# Ranking nanobody variants against LptE

The surface this nanobody covers on LptE, an LPS-assembly lipoprotein from Betaproteobacteria, spans a strand rich in charged residues, neighboring helices and adjoining loops. All structures and outcomes here are computed, not measured in an experiment.

Target sequence: MSWSSRARLCALVVLTATLAACGFHLRGQATYVFSSVYVNVAGAPVFESELKRSLEGAGSAKLAPTAAAADVILNIPPIVDEKDVLSLSAGGSVREFSLLMRVGFRLHDKDGLDWLPPGEVVVRRSYTFNETEVLARDAEEQRLLREMQSDAIAQLIRRLQAAKRP

Starting nanobody: EVQLVESGGGLVQPGGSLRLSCAASGFSFSSAYMSWVRQAPGKGLEWIGRISMLDYIQYNPSLKSLVTISRDNSKNTLYLQMNSLRAEDTATYYCARDDYGDYALDYWGQGTTVTVSS

Predicted structure:
Amino acid sequence: MSWSSRARLCALVVLTATLAACGFHLRGQATYVFSSVYVNVAGAPVFESELKRSLEGAGSAKLAPTAAAADVILNIPPIVDEKDVLSLSAGGSVREFSLLMRVGFRLHDKDGLDWLPPGEVVVRRSYTFNETEVLARDAEEQRLLREMQSDAIAQLIRRLQAAKRP
Amino acid sequence: EVQLVESGGGLVQPGGSLRLSCAASGFSFSSAYMSWVRQAPGKGLEWIGRISMLDYIQYNPSLKSLVTISRDNSKNTLYLQMNSLRAEDTATYYCARDDYGDYALDYWGQGTTVTVSS
Repeated sequence: MSWSSRARLCALVVLTATLAACGFHLRGQATYVFSSVYVNVAGAPVFESELKRSLEGAGSAKLAPTAAAADVILNIPPIVDEKDVLSLSAGGSVREFSLLMRVGFRLHDKDGLDWLPPGEVVVRRSYTFNETEVLARDAEEQRLLREMQSDAIAQLIRRLQAAKRP
Repeated sequence: EVQLVESGGGLVQPGGSLRLSCAASGFSFSSAYMSWVRQAPGKGLEWIGRISMLDYIQYNPSLKSLVTISRDNSKNTLYLQMNSLRAEDTATYYCARDDYGDYALDYWGQGTTVTVSS
């Protein structure tokens, strides 16, 4: 094995290591300023379950079993979702829909002080109506709705990671 | 043809519970928003609540403690569970389709009557 071959191997290893160190040094996994949270989601058990799993998986906070046991309370009022017409065919039938999901939230402590400004996560998707494949259309719509729910939760988690003690 | 058929009504004692069903056909049930509405004898319509395509539920605040809305897309059936019933809950109960989630109820069932009486 020649000197130039060993030098090239070492350089490759060093380059690989420096790229890993520089290019993938993520900011430390975001932690919450609160140690515990009580989650209250009105009328959406599946959303609540996914949100709770995401909170536990994202960092340093744990779920509290009661509002009294928690540093903060996350309240989510009834989620608003709609389906709007975007376009019609030449014959007047619906061709495109827009799906909208609005997730309001308030994060506050037991004294009623907000740790985030009250806000709303808005997710919108569109899809084309296909009259010839009704079952495939329904499956695509359900897939989009589940994706929108996961997106809303991911956006909400990012908002919660920006919380500050009042 | 869109059809909504309510069932499960009847006579129940005060404090009792009852589950109403609404069998749907003629449309994509999983792609619809569905509502329950009731009408007491001689009174106007009272909206009970709505369930979205992801089963997100919104209730009339005055009825929230009384009712639970659910649905089973595999059976094309909407449900209304009512608990701790009172005489004032005597009404005809309707399911209705809200195709766009804008509270414009375009198709209604014929209703099922619930009577709460000792």

Numbering runs sequentially along each chain, without an antibody scheme. Every substitution is in the binder, and each mutant is built from and compared with the working design, the best so far.

## S31L

Problem: If we introduce S31L, should we expect the binder to improve?

Solution: No, expect a decline. In CDR1, S31 hydrogen-bonds to target D138 and E141, and through its backbone to target K83. Leucine only rests against the two acids, which probably prefer a hydroxyl partner.

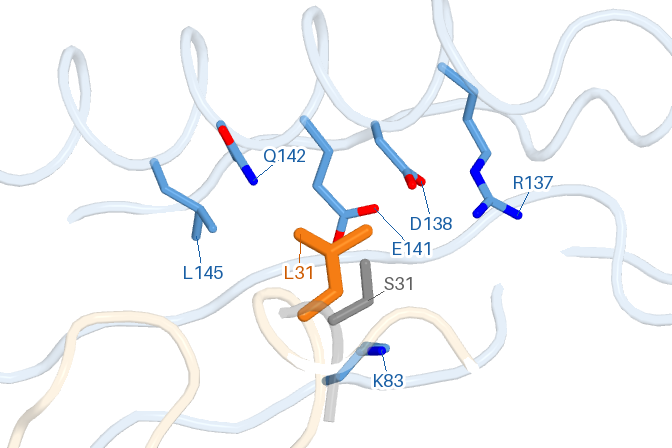
S31L near target K83, D138 and E141, with the old side chain gray, the new one orange and target residues blue. In every panel, a dashed line is a polar contact in that particular model; a bond that most other predictions lack is treated as absent in the text.

## Y100W

Problem: Does Y100W make the binder less effective?

Solution: Yes, far less effective in the prediction. In CDR3, Y100 pairs backbones with target K83 and lies against target K83, V85 and F97. The mutant cannot be placed reliably, perhaps because tryptophan is too bulky here.

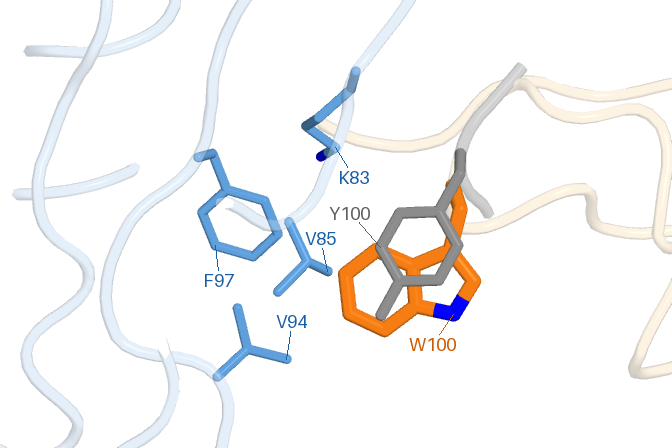
Y100W beside target K83, V85 and F97.

## I57P

Problem: Would I57P strengthen the binder's grip?

Solution: No, the predicted grip weakens sharply, with no dependable bound structure. In CDR2, I57 shares a backbone hydrogen bond with target G43. Proline lacks an amide hydrogen and restricts the backbone, either of which could disrupt that pairing.

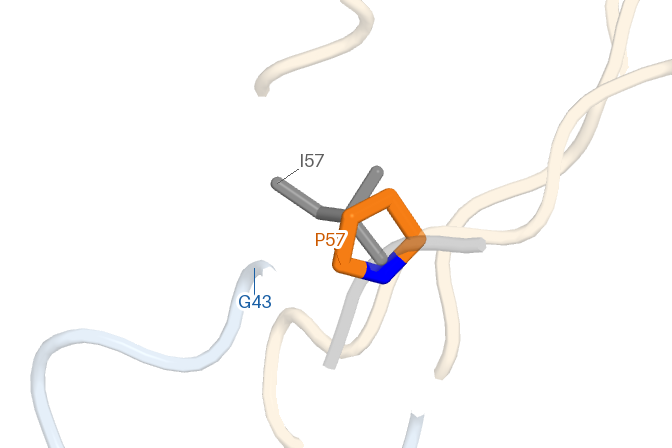
I57P next to target G43.

## R50S

Problem: Does R50S affect how the binder binds?

Solution: It seems to: predicted binding weakens. R50 in CDR2 forms a salt bridge with target D81. Short, neutral serine makes no lasting contact, and new packing of binder Y56 against that aspartate apparently fails to compensate.

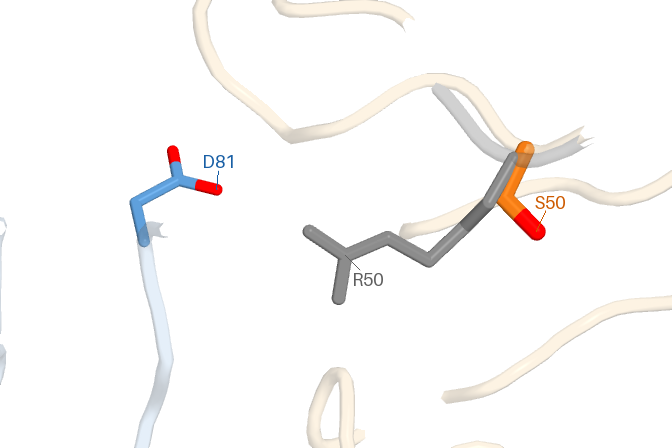
R50S beside target D81.

## D102K

Problem: Should we expect D102K to improve the binder?

Solution: Yes, an improvement is expected. D102 in CDR3 has no stable partner, whereas lysine forms salt bridges with target E82 and D84. A positive charge plausibly suits this acidic strand better. D102K joins the working design.

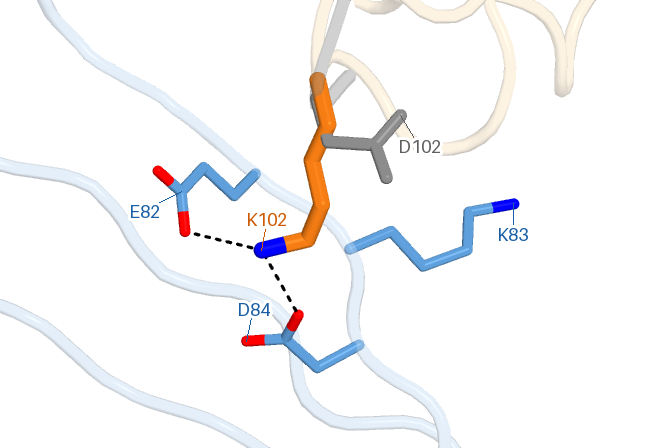
D102K alongside target E82, K83 and D84.

## S52D+D55E+Y56F

Problem: Does S52D+D55E+Y56F render the binder less effective?

Solution: Yes, predicted binding is far poorer, and no convincing complex emerges. Before these CDR2 changes, S52 hydrogen-bonds to target D81, and D55 grazes target G43. Y56 nestles against target A44, F47, I79 and M101 and hydrogen-bonds to target Q149. Repulsion between aspartates or loss of the tyrosine hydroxyl could hurt, but the effects cannot be separated.

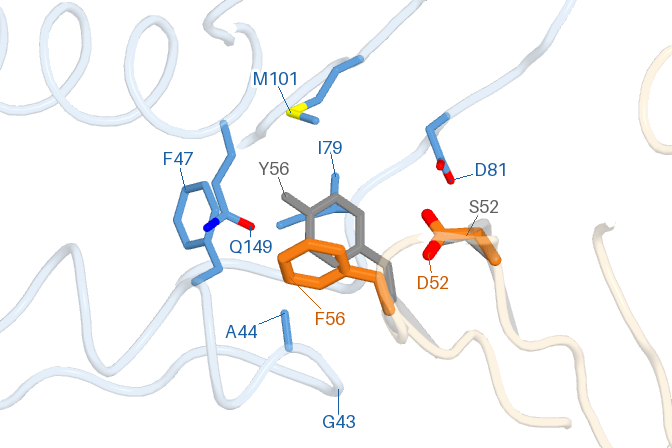
Y56F and S52D, laid onto the earlier design's pose, near target F47, I79, D81 and Q149.

## Y100T

Problem: Would Y100T tighten the hold on the target?

Solution: Yes, modelled binding strengthens. Threonine keeps the backbone bond to target K83 but gives up the ring's packing, and binder K102 loses its salt bridge to target E82. These contacts don't explain the gain, though threonine's preference for extended backbones might. Y100T is carried forward.

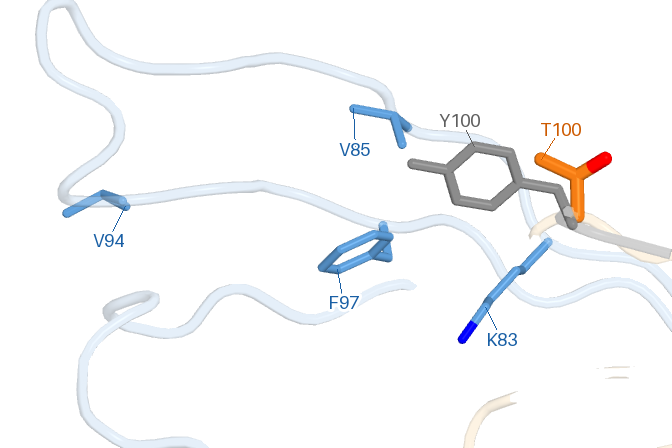
Y100T near target K83, V85 and F97.

## Y33N

Problem: Can you tell whether Y33N affects binding?

Solution: It appears to: computed binding weakens greatly. The ring of Y33 in CDR1 leans on target D81 and E82, while asparagine hardly reaches D81. The lost packing may matter with the surrounding loops as they stand.

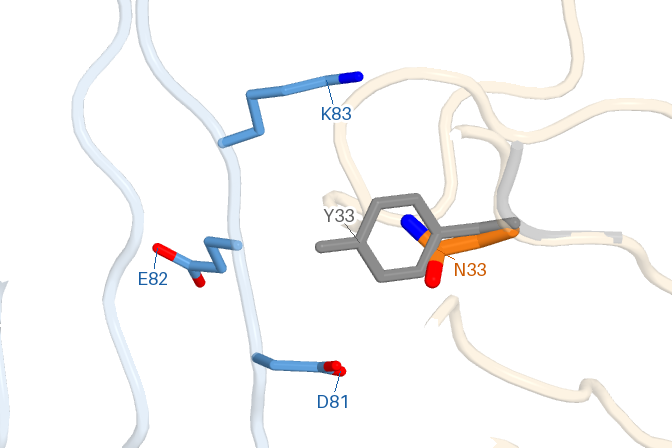
Y33N beside target D81, E82 and K83.

## M53Q+I57T+T100Y

Problem: If we introduce M53Q+I57T+T100Y, should we expect a better binder?

Solution: No, expect a worse one. At CDR2 position 53, glutamine retains methionine's contact with target L145 but loses the one with target K83. T57 adds a hydrogen bond to target G43, Y100 recovers its packing, and binder K102 again bridges to target E82. The combination falls behind despite these additions, and this mutant alone cannot assign the blame.

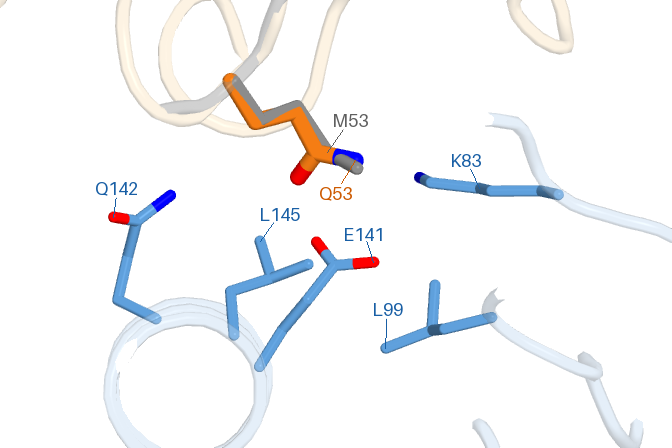
M53Q among target K83, E141 and L145.

## S52H+M53W+G101H

Problem: Does S52H+M53W+G101H leave the binder less effective?

Solution: Yes, it is predicted to be much less effective, with no trustworthy placement. In the working design, S52 bonds to target D81, M53 sits against target K83 and L145, and G101 in CDR3 skims target D81 and E82. All three side chains grow, so crowding is a plausible cause.

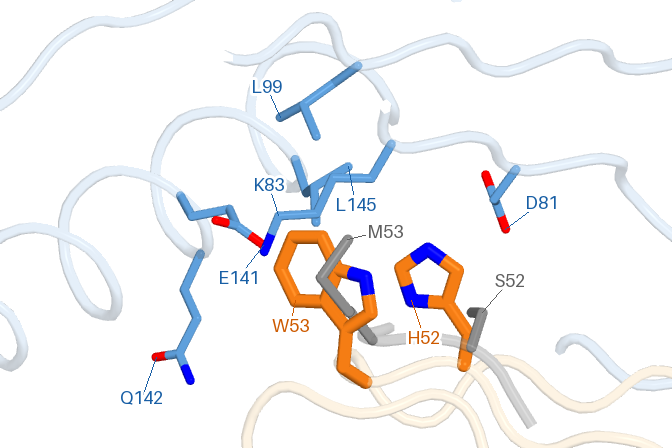
M53W and S52H near target D81, K83 and L145.

## M53Q

Problem: Would M53Q alone strengthen the grip?

Solution: No, the modelled grip is far weaker. Contact with target L145 again survives while packing against target K83 disappears. Methionine probably suits the hydrocarbon parts of these residues better than a polar amide does. The milder decline with I57T+T100Y present suggests that pair cushions the loss.

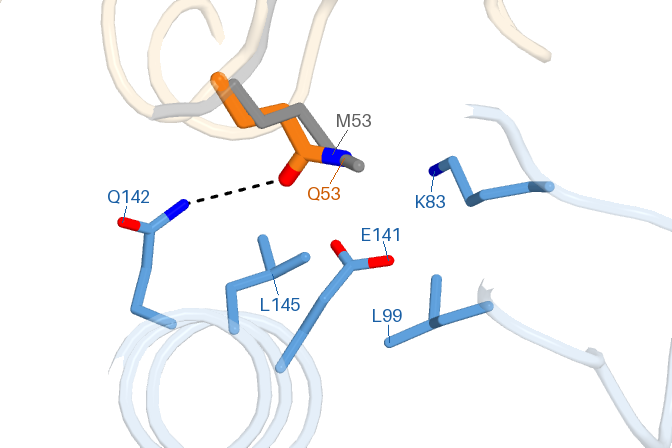
M53Q with target K83, L99 and L145.

## S28G

Problem: Does S28G make a difference to binding?

Solution: It seems to: predicted binding declines. S28 in CDR1 hydrogen-bonds to D138 on a target helix. Glycine has no hydroxyl and only brushes that residue, which likely accounts for the drop.

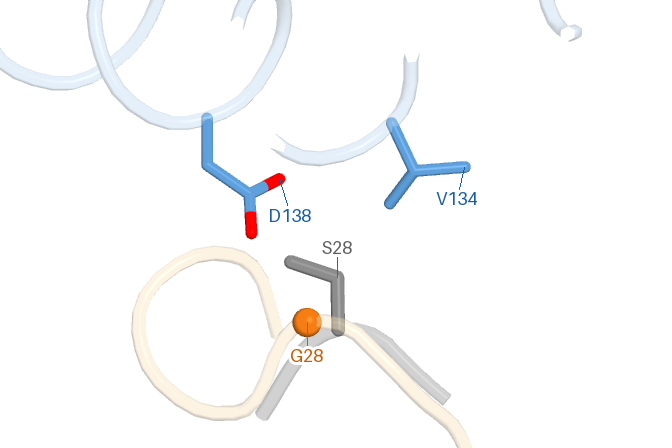
S28G near target V134 and D138.

## D55N+Q58W+T100Y

Problem: Should we expect an improvement from D55N+Q58W+T100Y?

Solution: No, expect a steep decline. Beforehand, D55 lightly touches target G43, Q58 in CDR2 rests on target P78, and T100 pairs backbones with target K83. The mutant's position on the target is uncertain, so its contacts offer no explanation.

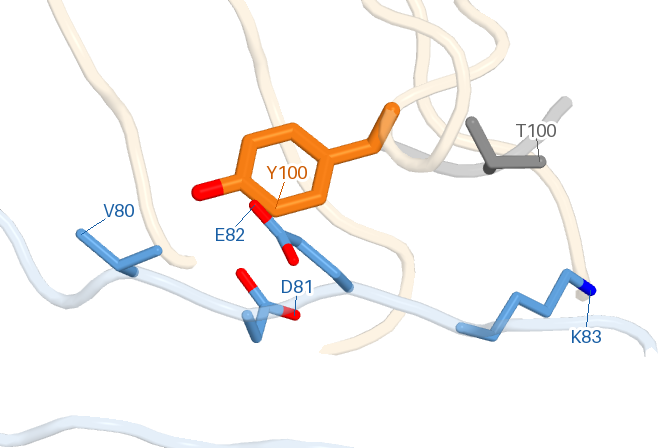
T100Y, laid onto the earlier design's pose, beside target D81, E82 and K83.

## K102R

Problem: Does K102R make the nanobody a less effective binder?

Solution: Yes, by a wide predicted margin. Arginine keeps lysine's packing against target E82 and its salt bridge to target D84, and even adds a bridge to E82. The contacts don't explain the loss, but positive charge alone is apparently insufficient.

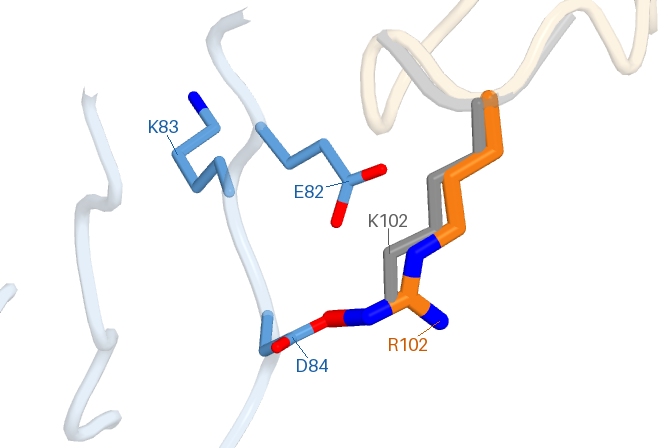
K102R alongside target E82, K83 and D84.

## S31D

Problem: Would S31D give the binder a firmer grip?

Solution: No, predicted binding falls steeply, and no reliable complex results. Aspartate would put a negative charge where serine bonds to target D138 and E141, making repulsion likely. Together with S31L, this suggests a need for something small, polar and neutral.

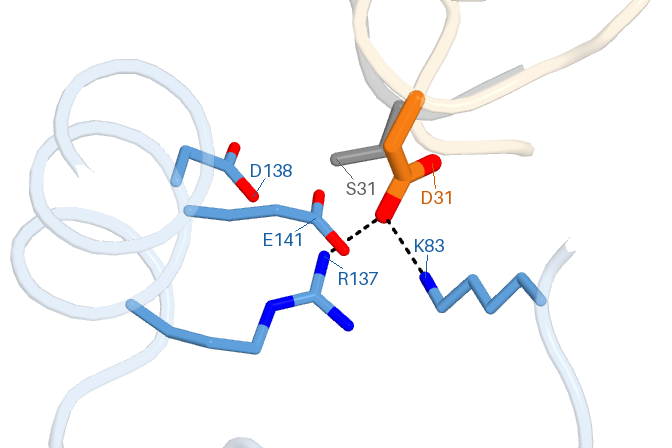
S31D near target K83, D138 and E141.

## M53H

Problem: Can you tell whether M53H changes binding?

Solution: It seems to: computed binding is much weaker, with no clear binding mode. A rigid, polar ring may be unable to follow methionine's flexible chain against target K83 and L145.

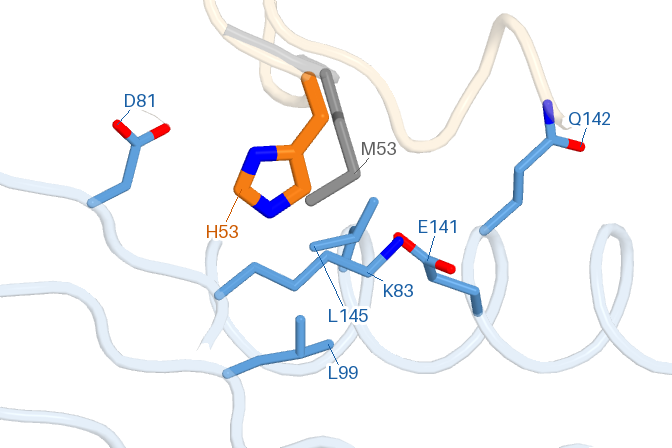
M53H among target D81, K83 and L145.

## L54H

Problem: If we introduce L54H, should the binder improve?

Solution: No, a large decline is expected. L54 in CDR2 makes a hydrophobic contact with target L145, whereas the mutant has no credible bound arrangement. Histidine is probably too polar or poorly shaped for this spot on the helix.

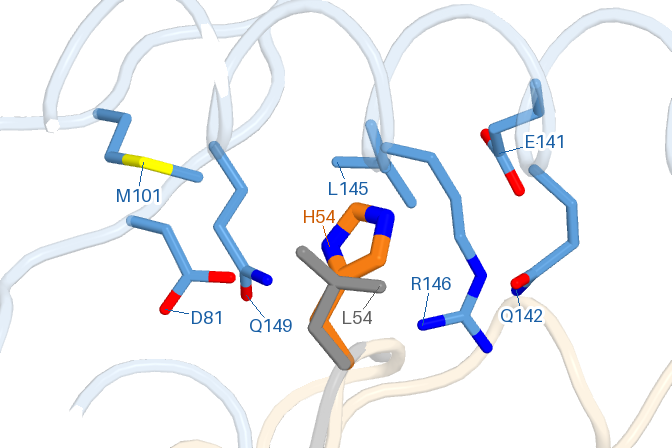
L54H, laid onto the earlier design's pose, near target L145, R146 and Q149.

## Y33S+D55G+D99P

Problem: Does Y33S+D55G+D99P render the binder less effective?

Solution: No, it is predicted to be more effective. S33 gives up tyrosine's packing and only grazes target D81. Position 55 stays in faint contact with target G43, as does CDR3 position 99 with target K83.

Elsewhere, binder M53 leaves target L145, settles against target D81 and E82, and bonds to D81 through its backbone, while binder R50 loses its bonds to that aspartate. The loops may be reseating, and shedding two negative charges may suit an acidic surface. No single substitution can be credited, and all three are kept.

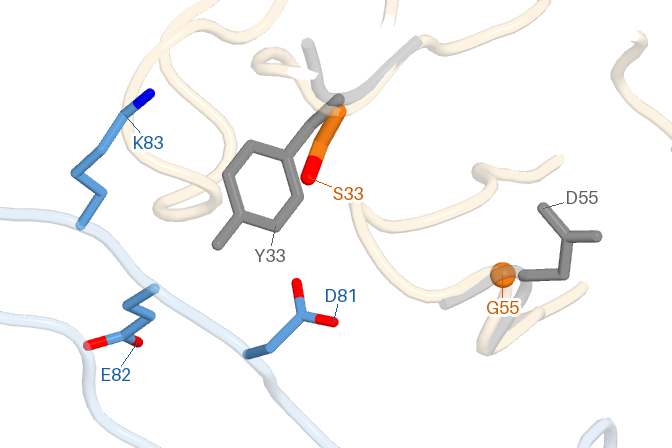
Y33S and D55G with target D81, E82 and K83.

## Y33S+D55G+D99P+Y100T+D102K

This combination ranks highest in the series. It is predicted to bind far better than the start, with a confidently modelled interface.

Final sequence: EVQLVESGGGLVQPGGSLRLSCAASGFSFSSASMSWVRQAPGKGLEWIGRISMLGYIQYNPSLKSLVTISRDNSKNTLYLQMNSLRAEDTATYYCARDPTGKYALDYWGQGTTVTVSS

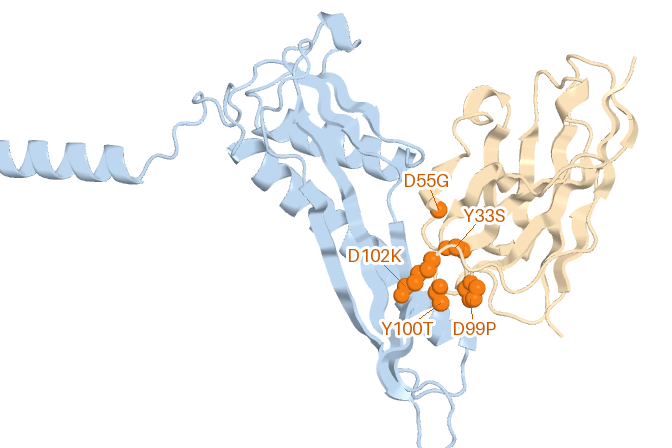
The final complex, with the target pale blue, the binder pale orange and side chains that differ from the start as orange spheres.

## What LptE wants from a binder

Along the target's charged strand, the predictions favor lysine at binder position 102 and threonine at 100, whose backbone pairs with target K83. They favor small hydroxyl side chains facing acids: binder S28 and S31 at the helix, with S52 retained beside target D81.

In CDR2, they favor flexible, nonpolar methionine at 53 and leucine at 54. The best design also keeps Y56 in its largely hydrophobic patch and the backbone bond from position 57 to target G43. Binder Y33 and R50 depend on context: the single replacements tried hurt, yet their contacts become dispensable with Y33S+D55G+D99P.

The predictions argue against glycine at binder position 28, leucine or aspartate at 31, polar replacements at 53 and 54, proline at 57, tryptophan at 100 and arginine at 102.